# Side-chain replacements in a nanobody against a DUF45 protein

The target is a DUF45 domain-containing protein from Thermoprotei.

Target sequence: MRDRSLESFKEVIKKILDAYRLQLGVDEDVKIKIRRYRTRAAFSNIKTKTIYINKELLDLGEETLKYLILHELIHIKLNTKYHNGEFHSILSRFISPEEITIIRRNISERLLKIKS

Starting nanobody, numbered sequentially along the chain: QVKLEESGGGLVQAGRSLRLSCAASEHLSNINVMGWFRQAPGKERESVAVIVISSGYTSYADSVKGRFTISRDNAKKTLYLQMNSLKPEDTAVYYCAARLKSNRRTFSWGQGTQVTVSS

In silico complex, binder last:
Amino acid sequence: MRDRSLESFKEVIKKILDAYRLQLGVDEDVKIKIRRYRTRAAFSNIKTKTIYINKELLDLGEETLKYLILHELIHIKLNTKYHNGEFHSILSRFISPEEITIIRRNISERLLKIKS
Amino acid sequence: QVKLEESGGGLVQAGRSLRLSCAASEHLSNINVMGWFRQAPGKERESVAVIVISSGYTSYADSVKGRFTISRDNAKKTLYLQMNSLKPEDTAVYYCAARLKSNRRTFSWGQGTQVTVSS
Repeated sequence: MRDRSLESFKEVIKKILDAYRLQLGVDEDVKIKIRRYRTRAAFSNIKTKTIYINKELLDLGEETLKYLILHELIHIKLNTKYHNGEFHSILSRFISPEEITIIRRNISERLLKIKS
Repeated sequence: QVKLEESGGGLVQAGRSLRLSCAASEHLSNINVMGWFRQAPGKERESVAVIVISSGYTSYADSVKGRFTISRDNAKKTLYLQMNSLKPEDTAVYYCAARLKSNRRTFSWGQGTQVTVSS
């Protein structure tokens, strides 16, 4: 597996964010911060419109980044932390439930390795 | 902002193809992201496909993956949507949208073109 620089991952994240912002109608600027976490894949601060992505997950592939960015951007769009029916309805428009299951398993496996 | 004009809509039988065009008033190099949306009667407007102009990165709604293709022609300042294997549920007004690199907050919208797919 090839190592990628942090700048390369930031470029991938930017294009994914730009696409989803248009698709979701999020007019506001959204900031991305990449930090190392032990137990969290990603989260957002709705007030500051900032998405935090776990540095340890960057090399799991572009599909993982798409999921993380979309997931957090929906929270910003809906102005809520809850995973209600509207959240799931939006998410499923772009990533199939079967694909989500695979992505979440890969994330969980990586986080368990970091924790241990 | 950028002015956008859609064309290529019409009445078509299920299973056939259409290609939509969206002419932009700006050179595409000045545009950050472009996309296609659609709105059926009584429904909310939904994303169909988008392209980030600088990278060529595309993202599709799950309902059109494998059937629709977004592309552009920089020389003609035009965005395209190739719609194959059309279904009656694809019937909608299709809108083009874009955001300029110089305007990080505001999207521009076209007036739309009607696509009607008969069974």

All structures here are computer models, and all binding effects are predicted from them rather than measured.

## Step 1. Positions 33, 35, 59 and 107

The binder takes four replacements: valine 33 to aspartate, glycine 35 to asparagine, serine 59 to tyrosine and phenylalanine 107 to tryptophan. Val33 rests on target Leu22, which Gly35 grazes. Ser59 hydrogen-bonds to target Gln23, and Phe107 covers target Leu22, Val26 and Asp27.

Predicted affinity is flagged as sharply down against the starting design, which remains the reference, the best design so far. The variant has no reliable bound position. Charge or bulk around the hydrophobic target Leu22 may be responsible, but the four effects cannot be separated.

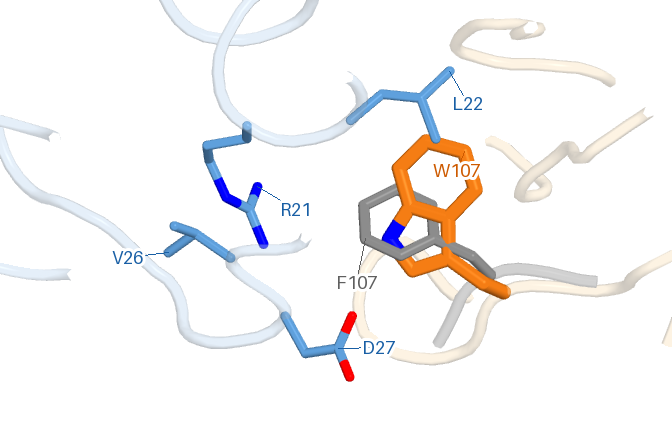
Phenylalanine 107 to tryptophan, overlaid on the reference pose, with the old side chain gray, the new one orange and target Arg21, Leu22, Val26 and Asp27 blue. Throughout, dashed lines are the polar contacts of just the one model drawn; some don't hold up in repeat predictions, and the text doesn't count them.

## Step 2. Positions 50, 52, 55 and 99

This step combines valine 50 to alanine, valine 52 to tryptophan, serine 55 to aspartate and arginine 99 to proline. Along one target helix, Val50 meets Ala19, Leu22 and Gln23, Val52 meets Lys15 and Ala19, and Ser55 brushes Lys15. Arg99 forms a salt bridge with target Asp18.

If these replacements go ahead, the reference is predicted to be by far the better binder. No dependable complex emerges. Tryptophan may be too large to lie against the helix, and proline may distort the binder's CDR3 loop.

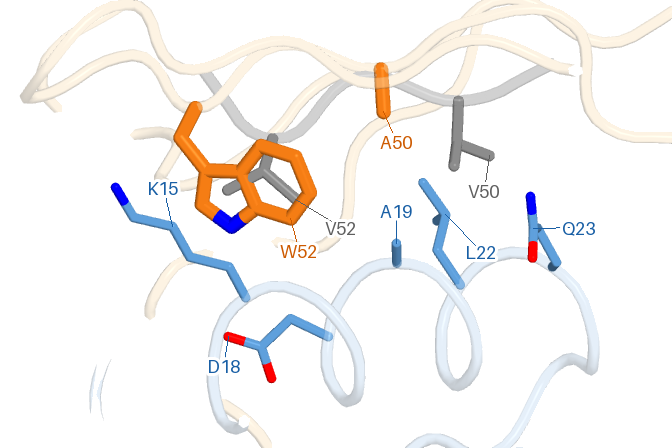
Valine 52 to tryptophan and valine 50 to alanine, with target Lys15, Asp18, Ala19, Leu22 and Gln23.

## Step 3. Position 57

Tyrosine 57 to lysine replaces a CDR2 ring that lies against target Lys15, Ile16, Ala19 and Lys66.

The prediction marks this variant as strongly affinity-lowering, and its placement is uncertain. A flexible, positive side chain probably substitutes poorly for a broad ring beside two target lysines.

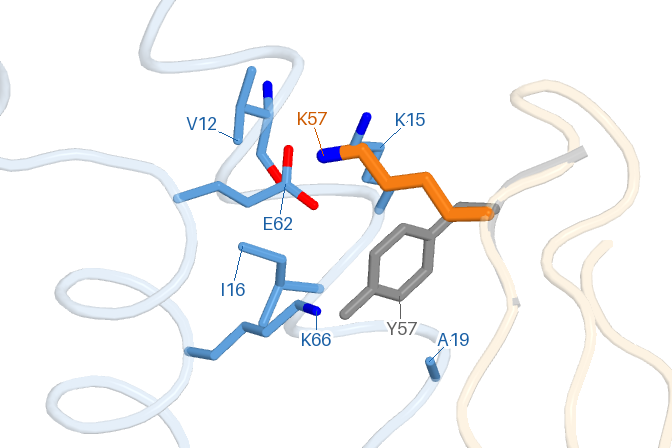
Tyrosine 57 to lysine, overlaid on the reference pose, with target Val12, Lys15, Ile16, Ala19, Glu62 and Lys66.

## Step 4. Position 59

Serine 59 to threonine adds a methyl group in CDR2, where the serine hydrogen-bonds to target Gln23 through both backbone and side chain.

The expectation is that this weakens binding. Thr59 keeps the side-chain bond but loses the backbone one, and binder Ser47 and Lys65 both let go of target Phe94. The added branch may nudge this face of the binder out of place.

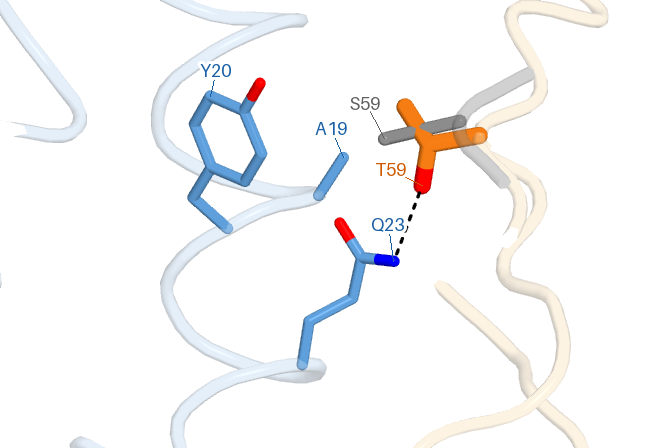
Serine 59 to threonine, with target Ala19, Tyr20 and Gln23.

## Step 5. Position 97

Alanine 97 to valine enlarges a residue at the base of CDR3 that only just reaches target Leu22.

On evaluation, this binder is predicted to bind more weakly than the reference. Val97 now presses on target Leu22, but binder Ser47 loses contact with target Phe94. Filling space locally may unseat another part of the interface.

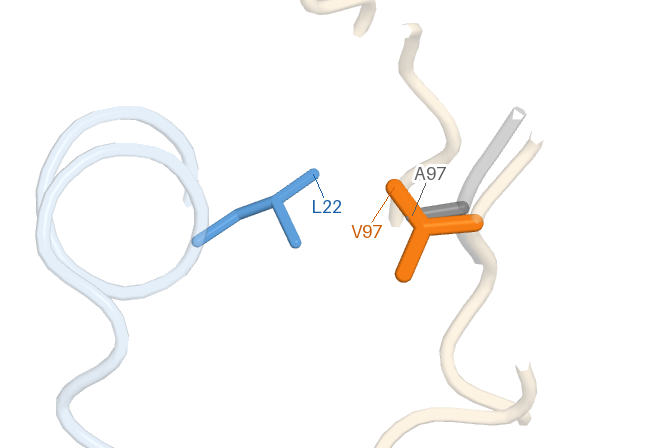
Alanine 97 to valine, with target Leu22.

## Step 6. Positions 34, 55, 59 and 104

The replacements are methionine 34 to leucine, serine 55 to glycine, serine 59 to glycine and arginine 104 to lysine. Met34 and Ser55 skim target Leu22 and Lys15 respectively, and Ser59 holds target Gln23. Arg104 makes a backbone hydrogen bond to target Arg21 and a salt bridge to target Asp29.

The model suggests that affinity ends up far lower than before, and it finds no convincing bound arrangement. Losing the Ser59 hydroxyl and loosening CDR2 with glycines are plausible causes, though neither is tested alone.

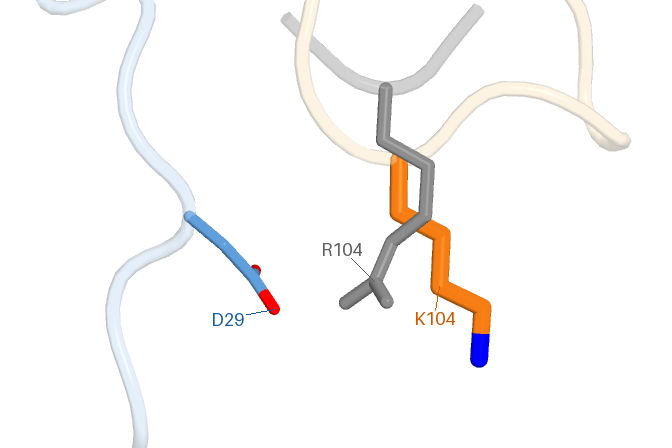
Arginine 104 to lysine, with target Asp29.

## Step 7. Position 107

Phenylalanine 107 to leucine puts a smaller hydrophobic side chain in CDR3, where the ring touches target Leu22, Val26 and Asp27.

Predicted affinity is flagged as up, and this variant becomes the reference. Leu107 keeps only the Leu22 contact. Binder Arg99 switches its salt bridge from target Asp18 to Asp27, while binder Arg104 comes near the similarly charged target Arg21. Removing the ring may let CDR3 settle differently against the target loop around Asp27.

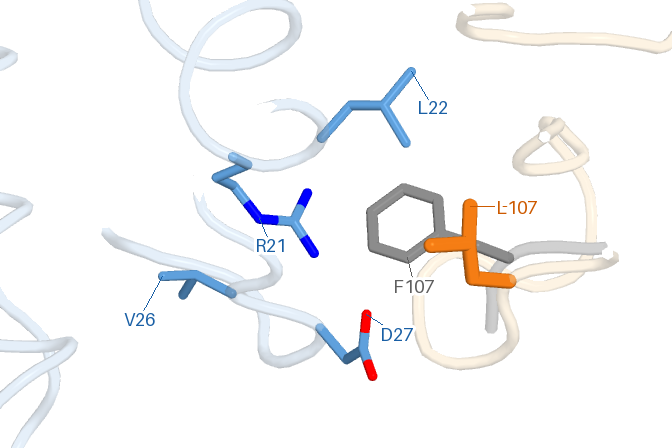
Phenylalanine 107 to leucine, with target Arg21, Leu22, Val26 and Asp27.

## Step 8. Position 99

Arginine 99 to aspartate reverses a charge in CDR3. The arginine pairs with target Asp27, hydrogen-bonds to the backbone of target Val26 and sits close to target Arg21.

With this replacement, the reference is predicted to be outperformed, so Asp99 is carried forward with Leu107. Asp99 merely grazes target Leu22, and binder Val33 gains contact with target Asp18. Binder Arg104 loses both its hydrogen bond and its close like-charge approach to target Arg21. Relief of repulsion around that target arginine may outweigh the lost bonds.

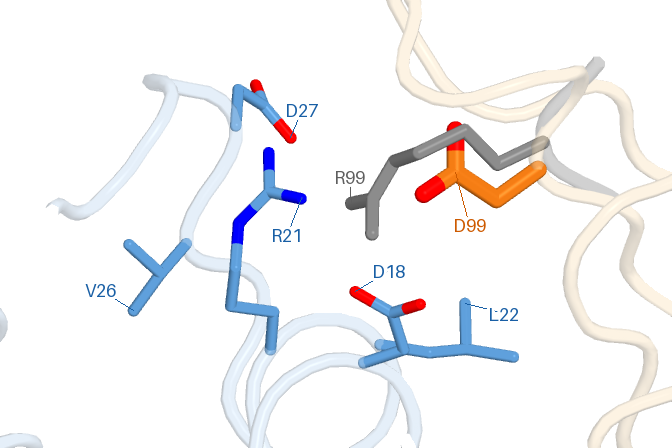
Arginine 99 to aspartate, with target Asp18, Arg21, Leu22, Val26 and Asp27.

## Step 9. Position 57

Tyrosine 57 to phenylalanine removes just the hydroxyl from the ring lying on target Lys15, Ile16, Ala19 and Lys66.

This variant is classed as strongly affinity-lowering in the prediction. Phe57 touches the same residues, so the contacts do not explain the drop. The hydroxyl may suit the charged surroundings better than a bare ring edge does.

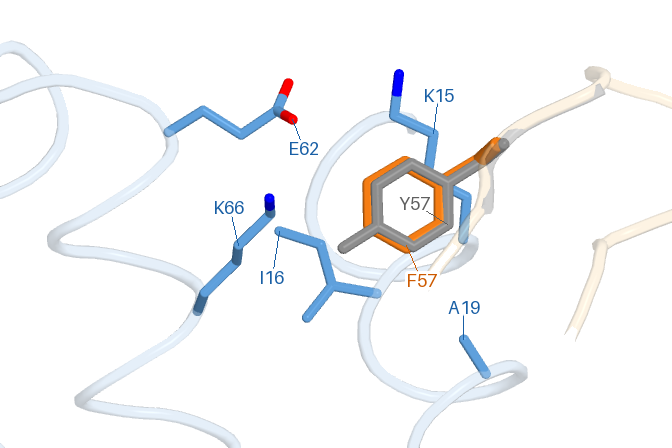
Tyrosine 57 to phenylalanine, with target Lys15, Ile16, Ala19, Glu62 and Lys66.

## Step 10. Position 32

Asparagine 32 to tyrosine replaces a CDR1 amide that hydrogen-bonds to target Asp18.

The computed estimate is that this greatly weakens binding. Tyr32 loses the bond and scarcely reaches target Lys14. Binder Val52 leaves target Lys15, and binder Arg104 again nears target Arg21. The short amide probably anchors this edge with a geometry the long ring cannot reproduce.

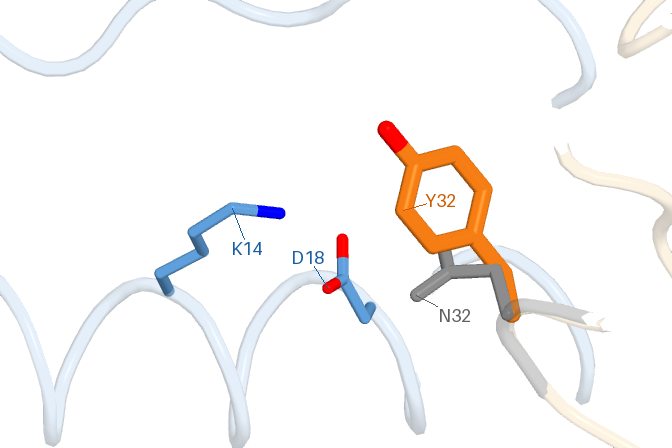
Asparagine 32 to tyrosine, with target Lys14 and Asp18.

## Step 11. Positions 28, 50, 103 and 107

This step joins leucine 28 to threonine, valine 50 to alanine, asparagine 103 to serine and leucine 107 to arginine. Leu28 in CDR1 and Asn103 in CDR3 have no lasting target contact. Val50 touches target Ala19, Leu22 and Gln23, and Leu107 touches target Leu22.

Once evaluated, this binder is predicted to bind more strongly than the reference, and all four replacements are carried forward. Arg107 lies along target Leu22 and Gly25 and forms a salt bridge with target Asp27. Ser103 bonds backbone to backbone with target Asp29, Ala50 keeps only target Gln23, and Thr28 makes no steady contact. Binder Asp62, Asp99 and Arg105 gain packing against target Ser96, Leu22 and Arg21 respectively.

Arginine plausibly suits position 107 because its hydrocarbon stem can cover a leucine while its charged tip reaches an aspartate. Still, the gain belongs to the group.

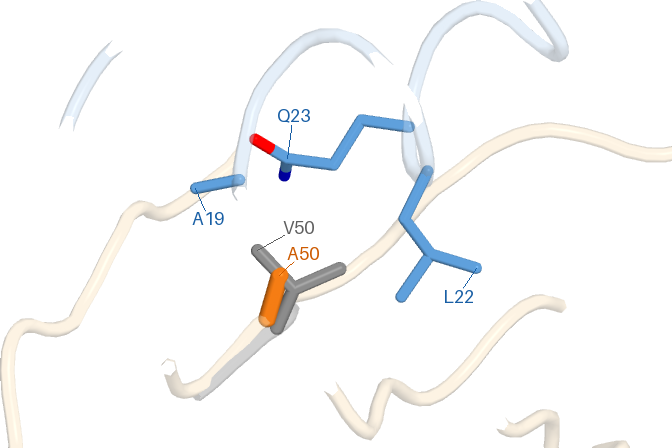
Valine 50 to alanine, with target Ala19, Leu22 and Gln23.

## Step 12. Position 105

Arginine 105 to phenylalanine removes a CDR3 positive charge near target Arg21. The binder's arginine rests against that residue and target Asp27, sharing a backbone hydrogen bond with the latter.

The model suggests that affinity stays about where it was, and the reference is kept. Of those contacts, Phe105 retains only the packing against Asp27, while binder Arg107 gains a hydrogen bond to the backbone of target Val26. That bond and reduced repulsion may offset the losses.

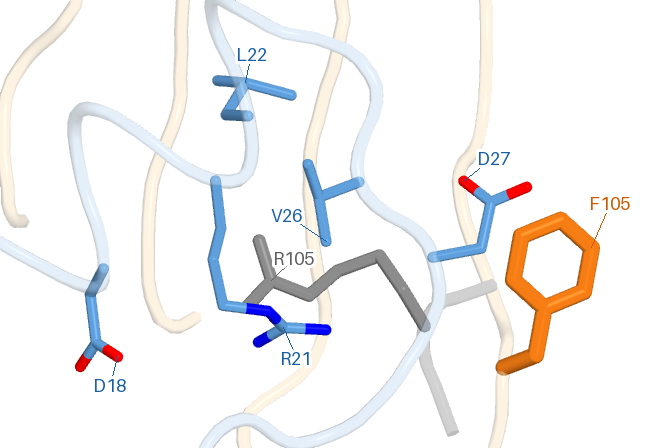
Arginine 105 to phenylalanine, with target Asp18, Arg21, Leu22, Val26 and Asp27.

## Step 13. Position 35

Glycine 35 to asparagine, part of step 1, now comes alone. The glycine lightly touches target Leu22.

Predicted affinity is flagged as steeply down, with no trustworthy placement of the binder. Glycine probably leaves room for target Leu22, which a polar side chain would crowd. The same effect could have contributed in step 1.

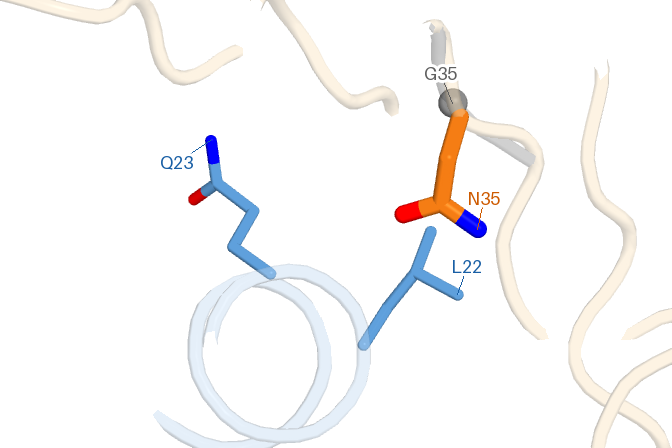
Glycine 35 to asparagine, overlaid on the reference pose, with target Leu22 and Gln23.

## Step 14. Positions 50, 57, 99 and 105

The replacements are alanine 50 to serine, tyrosine 57 to histidine, aspartate 99 to tyrosine and arginine 105 to tryptophan. Ala50 meets target Gln23, and Tyr57 now covers target Lys15, Ile16 and Ala19. Asp99 touches target Leu22, and Arg105 lies on target Arg21 and Asp27.

If this set goes ahead, the reference is expected to remain much the better binder. The modelled complex is too uncertain to give contacts. Losing Tyr57 is a likely contributor given steps 3 and 9, although the two new rings in CDR3 may matter too.

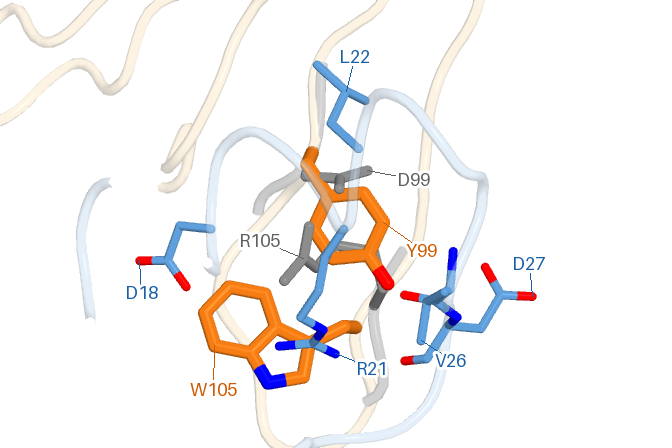
Arginine 105 to tryptophan and aspartate 99 to tyrosine, overlaid on the reference pose, with target Asp18, Arg21, Leu22, Val26 and Asp27.

## Step 15. Positions 52, 57, 59 and 105

This step combines valine 52 to aspartate, tyrosine 57 to valine, serine 59 to methionine and arginine 105 to tryptophan. Val52 and Tyr57 cover the target helix around Lys15 and Ala19, Ser59 bonds to target Gln23, and Arg105 contacts target Arg21 and Asp27.

The prediction labels this variant strongly affinity-lowering. Asp52 keeps only target Lys15, Val57 hardly reaches target Ile16, and binder Arg107 leaves target Gly25. Met59 trades its predecessor's hydrogen bonds for packing against target Ile16, Ala19, Tyr20 and Lys66, while Trp105 spreads over target Asp18, Arg21 and Asp27. Binder Ser54 and Thr58 gain hydrogen bonds to target Lys15 and Lys66 respectively. The new contacts apparently cannot repay the losses, of which Tyr57 and Ser59 are the likeliest to matter.

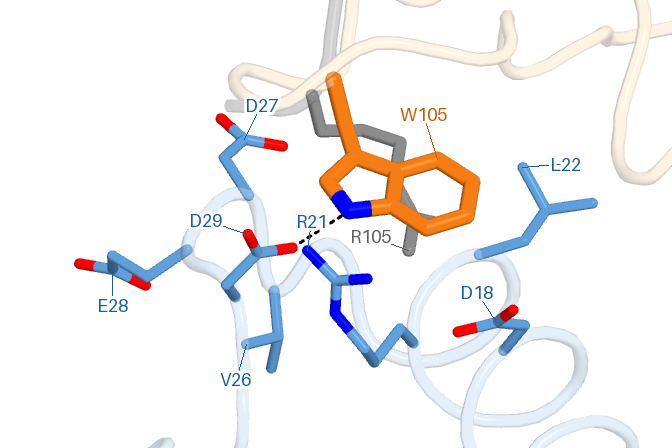
Arginine 105 to tryptophan, with target Asp18, Arg21, Leu22, Val26, Asp27, Glu28 and Asp29.

## Step 16. Position 33

Valine 33 to alanine trims a CDR1 side chain resting on target Asp18 and Leu22.

The expectation is that binding is essentially unchanged, and the reference keeps its valine. Ala33 only brushes both residues, but binder Val52 gains contact with target Asp18, which may compensate.

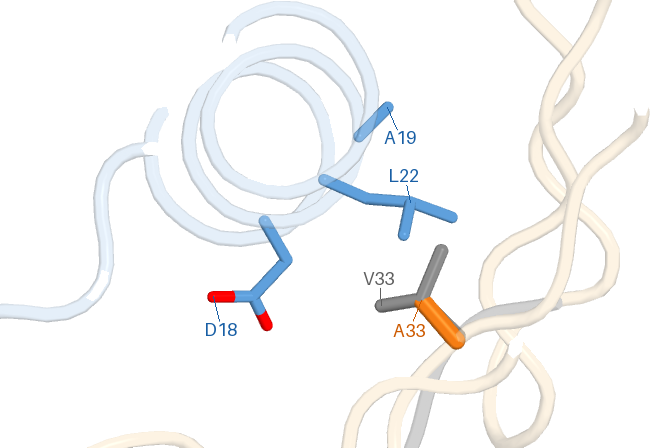
Valine 33 to alanine, with target Asp18, Ala19 and Leu22.

## Step 17. Position 103

Serine 103 to asparagine reverses one replacement from step 11. The serine's backbone hydrogen-bonds to that of target Asp29.

On evaluation, this binder is predicted to bind about as strongly as the reference, which stays in place. Asn103 has no stable contact, and binder Arg105 loses its packing and backbone bond with target Asp27. These contacts therefore seem dispensable, and Ser103 is unlikely to explain the gain in step 11.

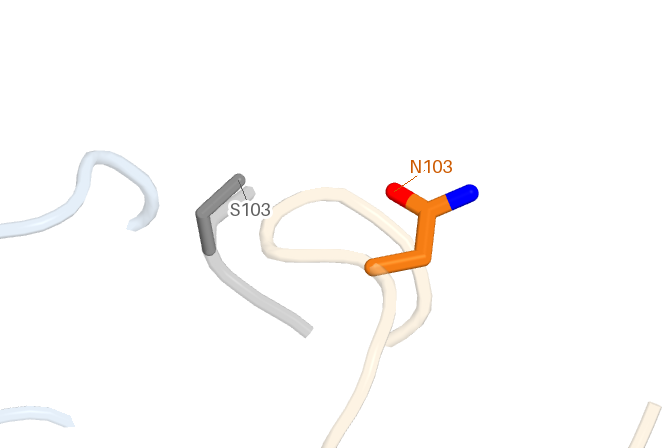
Serine 103 to asparagine, with the reference overlaid on the new pose and no target residue near enough to draw.

## What this target wants from a binder

The best design is the reference from step 11, predicted to bind far better than the start. It carries leucine 28 to threonine, valine 50 to alanine, arginine 99 to aspartate, asparagine 103 to serine and phenylalanine 107 to arginine.

Final nanobody: QVKLEESGGGLVQAGRSLRLSCAASEHTSNINVMGWFRQAPGKERESVAAIVISSGYTSYADSVKGRFTISRDNAKKTLYLQMNSLKPEDTAVYYCAADLKSSRRTRSWGQGTQVTVSS

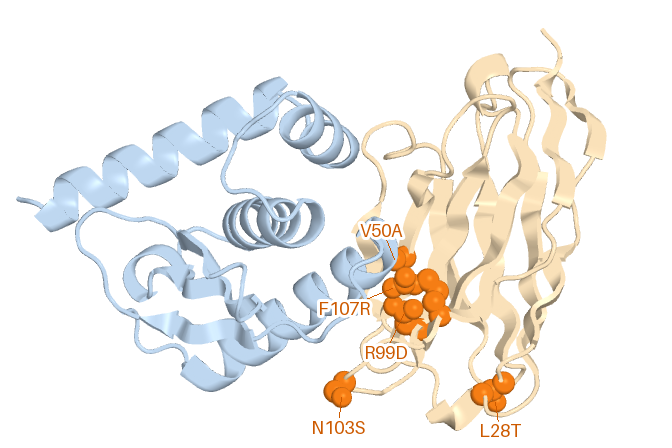
The whole final complex, with the target pale blue, the binder pale orange and the side chains that differ from the start as orange spheres.

The predictions favor a close fit to the target helix from Lys15 to Gln23. The binder positions with the clearest support are tyrosine at 57, hydroxyl included, asparagine at 32 for target Asp18, and serine at 59 for target Gln23. Around target Leu22, they favor leaving room, with glycine at 35 and alanine at 97. The binder's framework residues Phe37, Ser47, Asp62 and Lys65 extend the modelled interface from that helix to the region around target Phe94, though none is tested by replacement.

In CDR3, the predictions favor aspartate over arginine at 99 and leucine over phenylalanine at 107. Arginine at 107 also reaches target Asp27, but is supported only as part of a group. Binder positions 33, 103 and 105 tolerate the single replacements tried.

The changes to avoid, by these predictions, are added bulk at binder positions 35 and 97, a large ring at 32, branching at 59 and the loss of Tyr57. Extra contacts alone do not signal better predicted binding.